# Changing a minibinder against a bacterial signal peptidase

Our target is a bacterial signal peptidase of the S26 family.

Target sequence: MRSRKYSGPRRNRRLAPAPVVLRRVNGNSMLPTLADGQLVVARQTRDLTVGDVVIVTHDGLEKIKRIEHHEGDLVYLLGDNPSESTDSRTLGWLPAKTISAKVIWPKLTT

Starting binder: MEELSGLSGLELRRIYIELIKELEKYIEKVPDEEDRRAFEYAIRVIIEMMRDGDGDVFFKFVQ

Every structure here is a prediction, and every statement about binding is inferred from those structures, with nothing measured.

## E22Y

We begin in the binder's first helix, where Glu22 just grazes the target's Trp105, and substitute tyrosine. Predicted binding is reduced, so the starting design remains the running best. The variant has no reliable pose, which leaves us no contacts from which to read a cause.

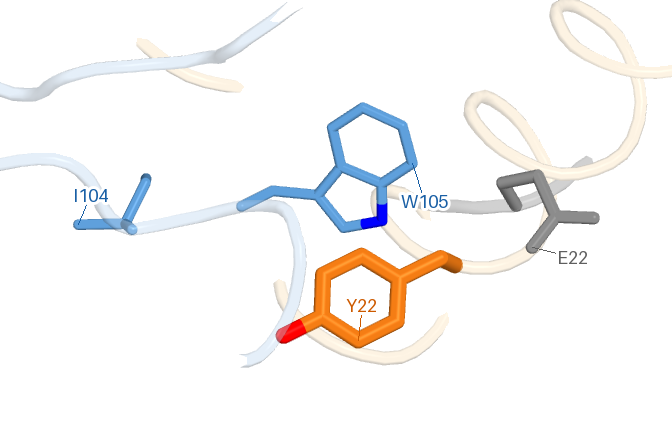
E22Y near target Ile104 and Trp105, with the old side chain in gray, the new one in orange and target residues in blue. Only one of the repeated predictions is pictured each time, with dashes for its possible hydrogen bonds; only those that persist from model to model count as bonds in the text.

## D52F

Asp52, in the binder's second helix, has no lasting contact with the target. With phenylalanine there, predicted binding is essentially unchanged, and we keep the starting design. The ring finds no partner either, so this position probably lies outside the interface.

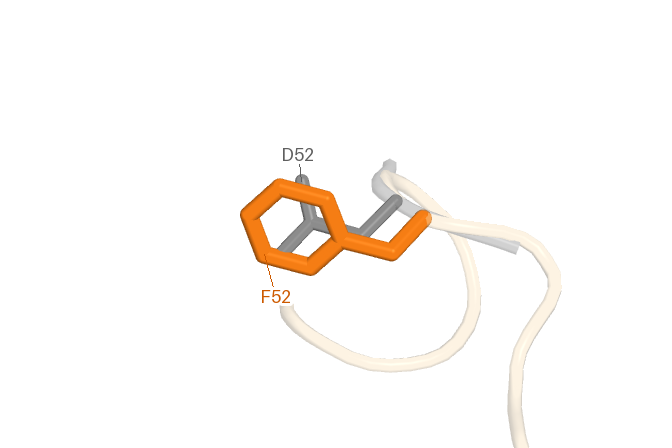
D52F, with the old binder overlaid on the new pose and no target residue near enough to draw.

## F58L

Now take Phe58, in the binder's third helix, which also lacks a steady contact, and make it leucine. This improves predicted binding and gives us a new running best. Leu58 rests against the target's Leu39, and its backbone hydrogen-bonds to the target's Arg24. The smaller side chain may let this stretch settle closer.

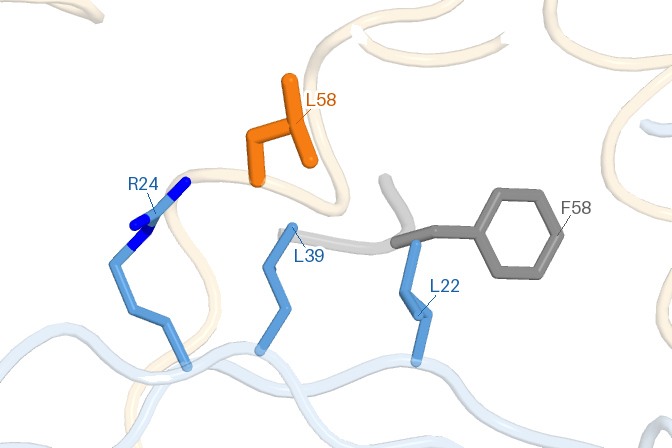
F58L with target Leu22, Arg24 and Leu39, the old binder overlaid on the new pose.

## I27V/V45I

Here two changes come together, at Ile27 in the binder's first helix and Val45 in its second, neither of which holds a contact with the target. Predicted binding is improved, and both are carried forward. Val27 stays out of contact, while Ile45 brushes the target's Val20. A close approach between two positive charges, binder Lys60 and target Arg23, also disappears. Either effect could help, and we cannot divide the credit between the changes.

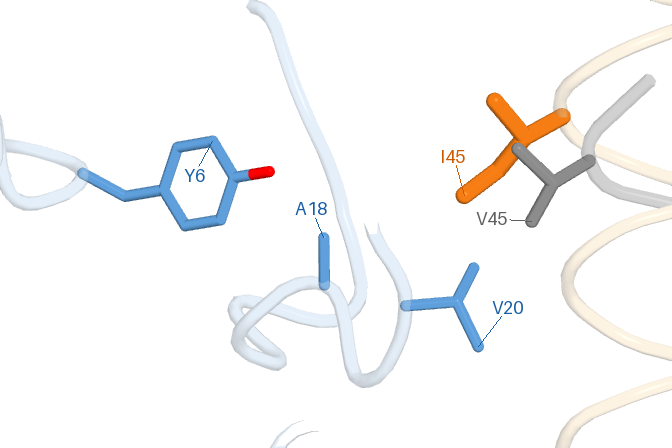
V45I with target Tyr6, Ala18 and Val20.

## L23I

The binder's Leu23, in the first helix, lies against target Val41 and Trp105. Switching to isoleucine reduces predicted binding, so leucine stays. Ile23 loses Trp105 and only skims Val41. Binder Leu4 picks up target Arg24, but Leu58 loses its hydrogen bond to that residue. Isoleucine branches nearer the backbone, and that shape probably fits this hydrophobic patch less well.

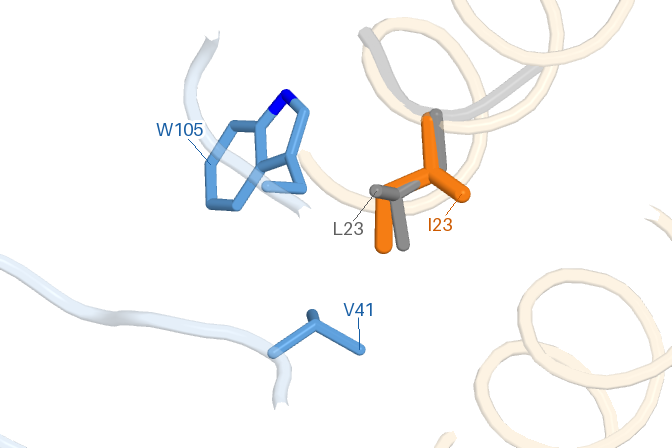
L23I with target Val41 and Trp105.

## M1P

What about proline in place of Met1, the binder's first residue, which makes no regular contact? Predicted binding is reduced, and we set the variant aside. Pro1 makes no contact either. Elsewhere, binder Tyr41 gains target Pro17, Val57 leaves target Leu22, and the Leu58 hydrogen bond goes. The contacts do not tell us how a terminal change would cause this.

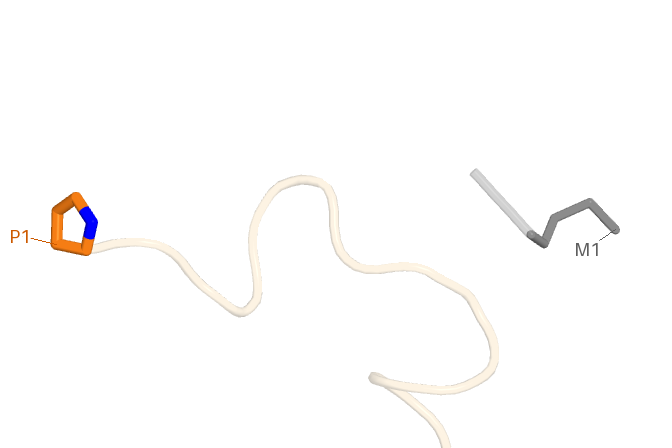
M1P, with the old binder overlaid on the new pose and no target residue within drawing range.

## A38V

Ala38, in the binder's second helix, sits against the target's Arg43. Valine here gives reduced predicted binding, and the running best stands. Val38 keeps Arg43 and adds target Ile104, and binder Gln63 reaches target Leu61. However, Leu58 loses both of its contacts. The added bulk may nudge the binder out of position, and valine is also less suited to a helix than alanine.

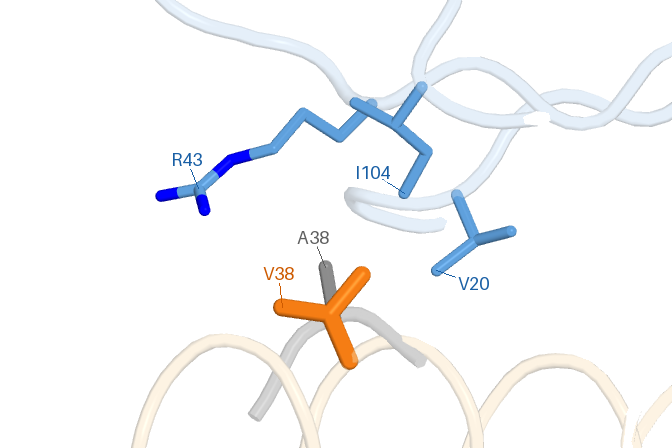
A38V with target Val20, Arg43 and Ile104.

## I46L

Further along that helix, the binder's Ile46 touches target Leu22, and we try leucine. Predicted binding is about the same, so isoleucine remains. Leu46 keeps the contact, while binder Asp35 gains target Ile104 and Ala38 gains target Val20. In this setting, either hydrophobic shape seems to serve.

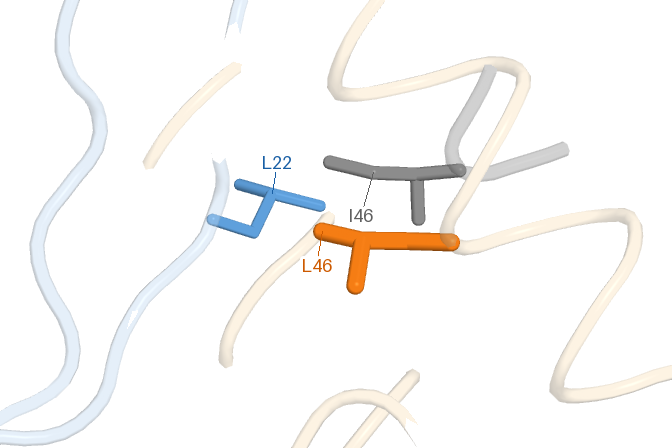
I46L beside target Leu22.

## Y26F

Tyr26, in the binder's first helix, leans on target Trp105 and Lys107. Phenylalanine removes only its hydroxyl group. Predicted binding is sharply reduced, and we keep tyrosine. Phe26 holds both contacts, binder Tyr41 gains target Pro17, and Leu58 loses its hydrogen bond. These shifts do not readily explain so large a drop.

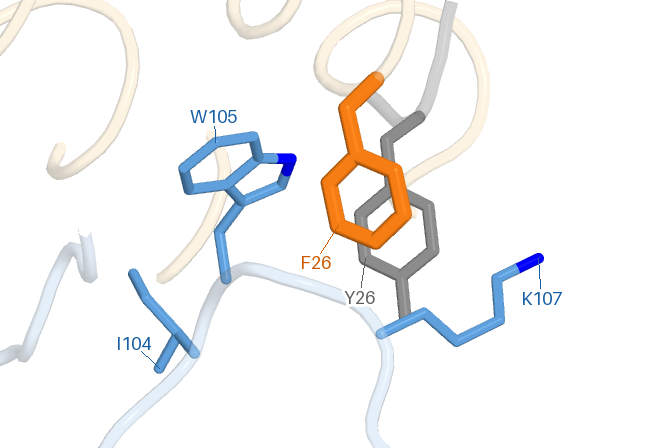
Y26F with target Ile104, Trp105 and Lys107.

## L58E

We return to the binder's Leu58, with its side chain on target Leu39 and its backbone bonded to Arg24, and put in glutamate. The change reduces predicted binding and is dropped. Glu58 makes no steady contact. Binder Phe59 gains target Leu22 and Leu39, but Glu22 loses target Trp105 and Val57 loses target Leu22. A charged group is probably a poor partner for this nonpolar surface.

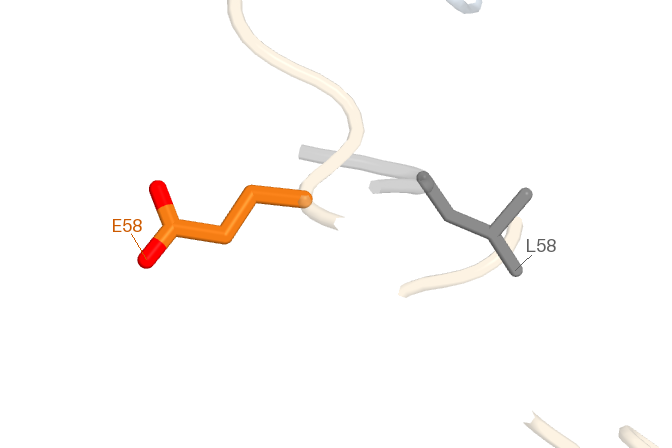
L58E, with the old binder overlaid on the new pose and no target residue close enough to show.

## F61Y

In the binder's short strand, Phe61 lies across target Arg24 and Asn26. With tyrosine, predicted binding is reduced, so phenylalanine stays. Tyr61 touches the same two residues, and the contacts offer no clear explanation.

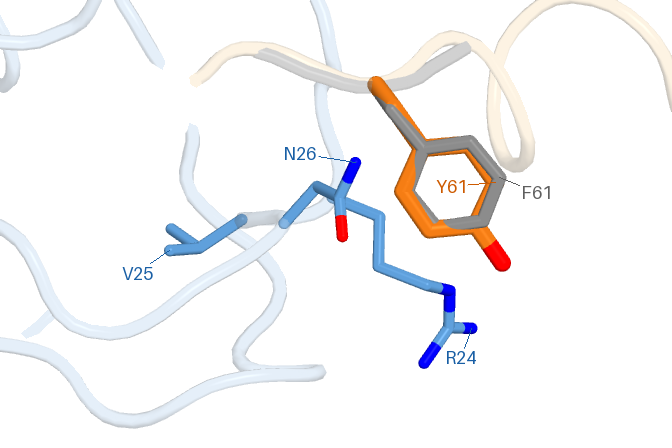
F61Y with target Arg24, Val25 and Asn26.

## F39M

Next, methionine replaces Phe39, which sits in the binder's second helix against target Ile104 and Trp105. Predicted binding is greatly improved, and this variant becomes the running best. Met39 keeps both partners and adds target Val41. Binder Tyr26 now hydrogen-bonds to the backbone of Ile104, Asp35 touches Ile104, and Tyr41 reaches target Pro17, although Leu58 leaves target Leu39. A flexible hydrophobic chain probably fits here better than a rigid ring, letting its neighbors close in.

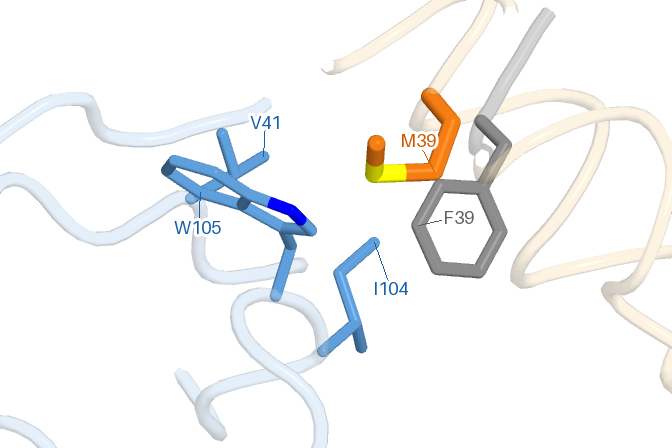
F39M with target Val41, Ile104 and Trp105.

## Y26F

The binder's Tyr26 now has that hydrogen bond to target Ile104, as well as its contacts with Trp105 and Lys107. We try phenylalanine again. Predicted binding is effectively unchanged, and tyrosine is retained. Phe26 replaces the bond with packing against Ile104 and keeps the other contacts, while binder Tyr41 loses target Pro17. So the hydroxyl seems dispensable here, and the cost of removing it depends on the surrounding design.

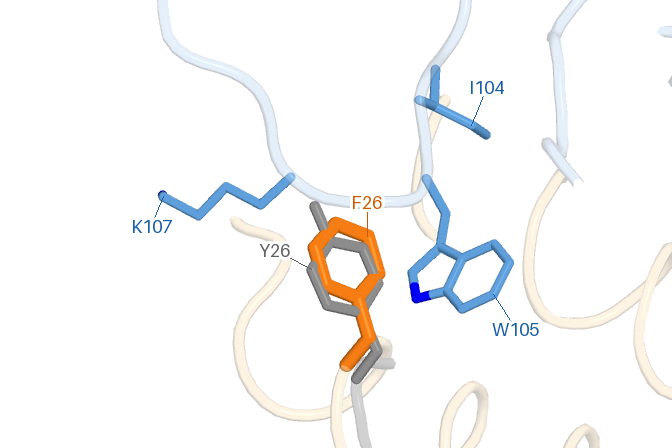
Y26F alongside target Ile104, Trp105 and Lys107.

## I46L

Binder Ile46 still rests on target Leu22, and we revisit leucine with Met39 in place. This time predicted binding is improved, and Leu46 joins the running best. It touches the same partner, so the contacts do not explain the gain. Perhaps Met39 seats the helix in a way that favors leucine's shape.

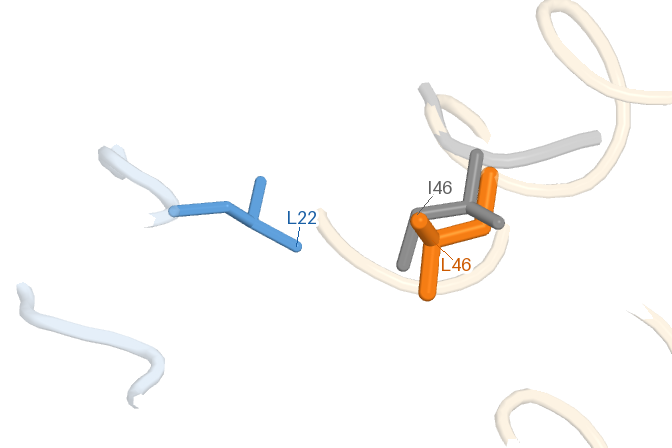
I46L next to target Leu22.

## L46K

Suppose we now replace binder Leu46, on target Leu22, with lysine. We see a large reduction in predicted binding, and leucine stays. The variant cannot be placed on the target with confidence. A likely reason is that both tolerated residues are hydrophobic, whereas lysine brings a charge to a nonpolar contact.

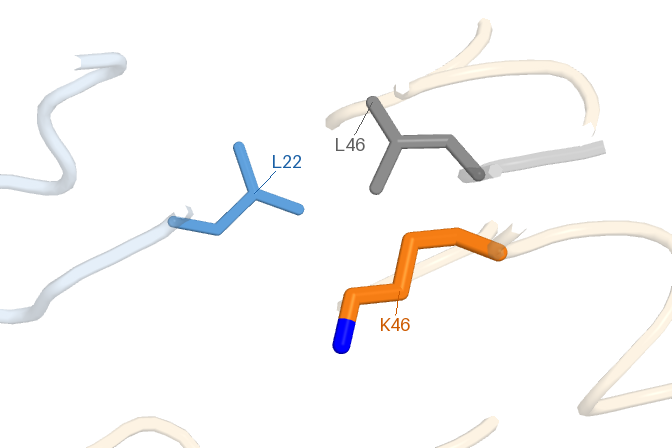
L46K beside target Leu22.

## M1P

The binder's Met1 is still free of steady contacts, and again it becomes proline. The change leaves predicted binding about where it is, and we keep methionine. Pro1 finds no partner, so the earlier loss probably does not reflect a direct need for methionine at the interface.

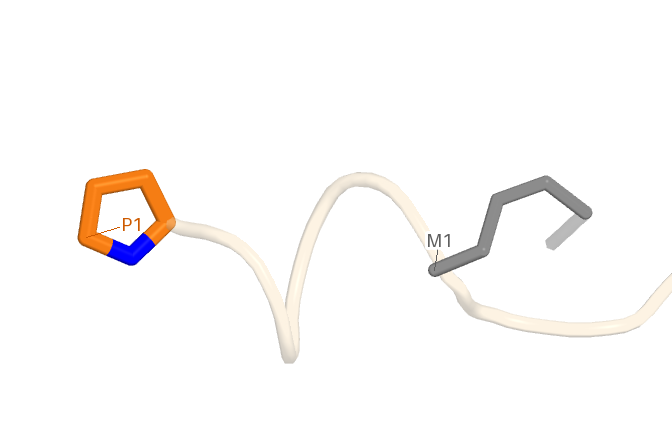
M1P, with the old binder superimposed on the new pose and no target residue near enough to draw.

## E34D

Glu34, in the binder's second helix, lies against target Arg43 and forms a salt bridge with it. Aspartate is one carbon shorter. Predicted binding is roughly unchanged, so the running best keeps glutamate. Asp34 touches Arg43 but loses the bridge. Binder Asp35 also pairs with that arginine, which may make the loss affordable.

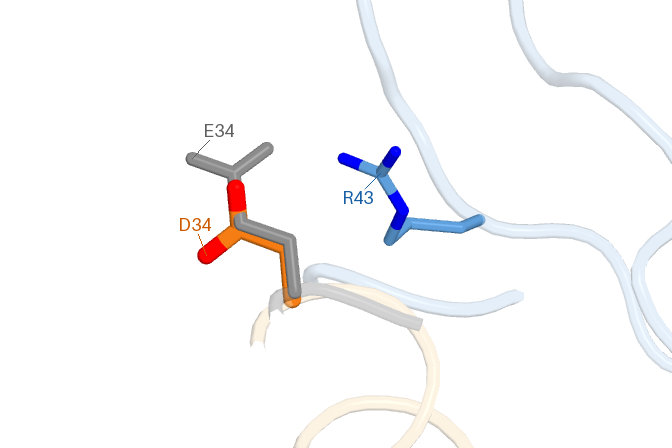
E34D with target Arg43.

## E22Y

In the running best, binder Glu22 sits against target Trp105, and we try tyrosine in this setting. Predicted binding is strongly reduced, so glutamate stays. Tyr22 still contacts Trp105, and binder Leu4 gains target Arg24, but Leu19 loses target Leu39 and Tyr26 loses target Lys107. The bulky ring may displace the first helix, which would be consistent with both trials of this change.

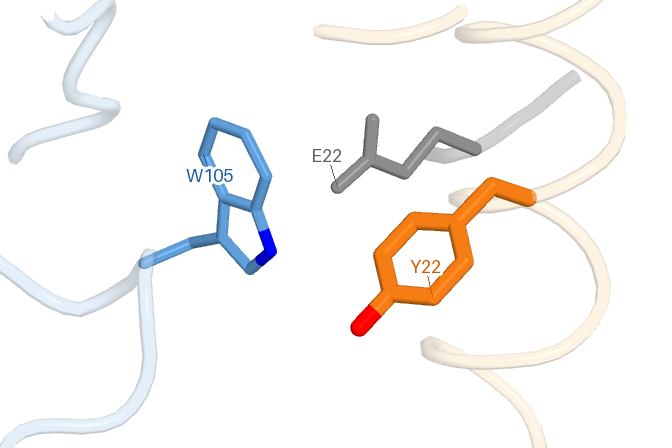
E22Y beside target Trp105.

## The resulting design

The best design overall carries I27V/F39M/V45I/I46L/F58L. Its predicted binding is greatly improved over the start, and its interface is modelled with confidence.

Final binder: MEELSGLSGLELRRIYIELIKELEKYVEKVPDEEDRRAMEYAIRILIEMMRDGDGDVLFKFVQ

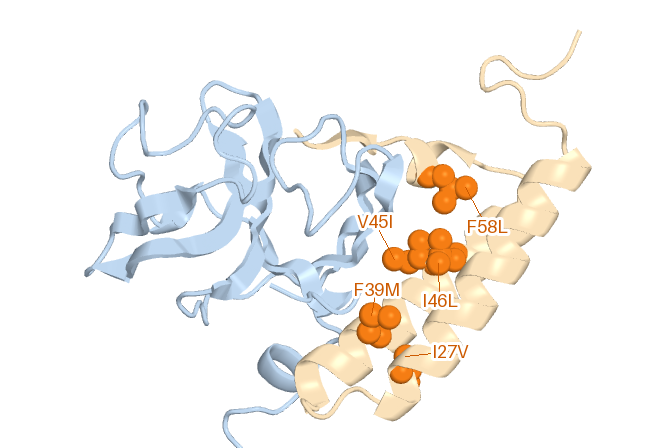
The final complex, with the target in pale blue, the binder in pale orange and side chains that differ from the start as orange spheres.

## What this target wants

The predictions favor well-fitted hydrophobic side chains on the target's Leu39, Val41, Ile104 and Trp105. Binder Leu19, Leu23, Met39 and Ala42 cover this patch, with the aromatic ring of Tyr26 beside them. Methionine at 39 gives the largest gain. Target Leu22 also favors nonpolar partners, here binder Leu46 and Val57.

At the binder's other end, Lys60, Val62 and Gln63 make backbone hydrogen bonds with target Arg24, Asn26 and Glu62, while Phe61 and Val62 add packing. Leucine is favored at binder position 58, and its backbone bond to Arg24 is missing in several variants with reduced predicted binding. Target Arg43 is met by binder Ala38 and by acidic residues at 34 and 35, though the salt bridge from 34 appears optional.

The predictions argue against a charge at binder positions 46 or 58, tyrosine at 22 or 61, isoleucine at 23 and valine at 38. Treat those tested only once with some caution, because the same change can fare differently after its neighbors have changed.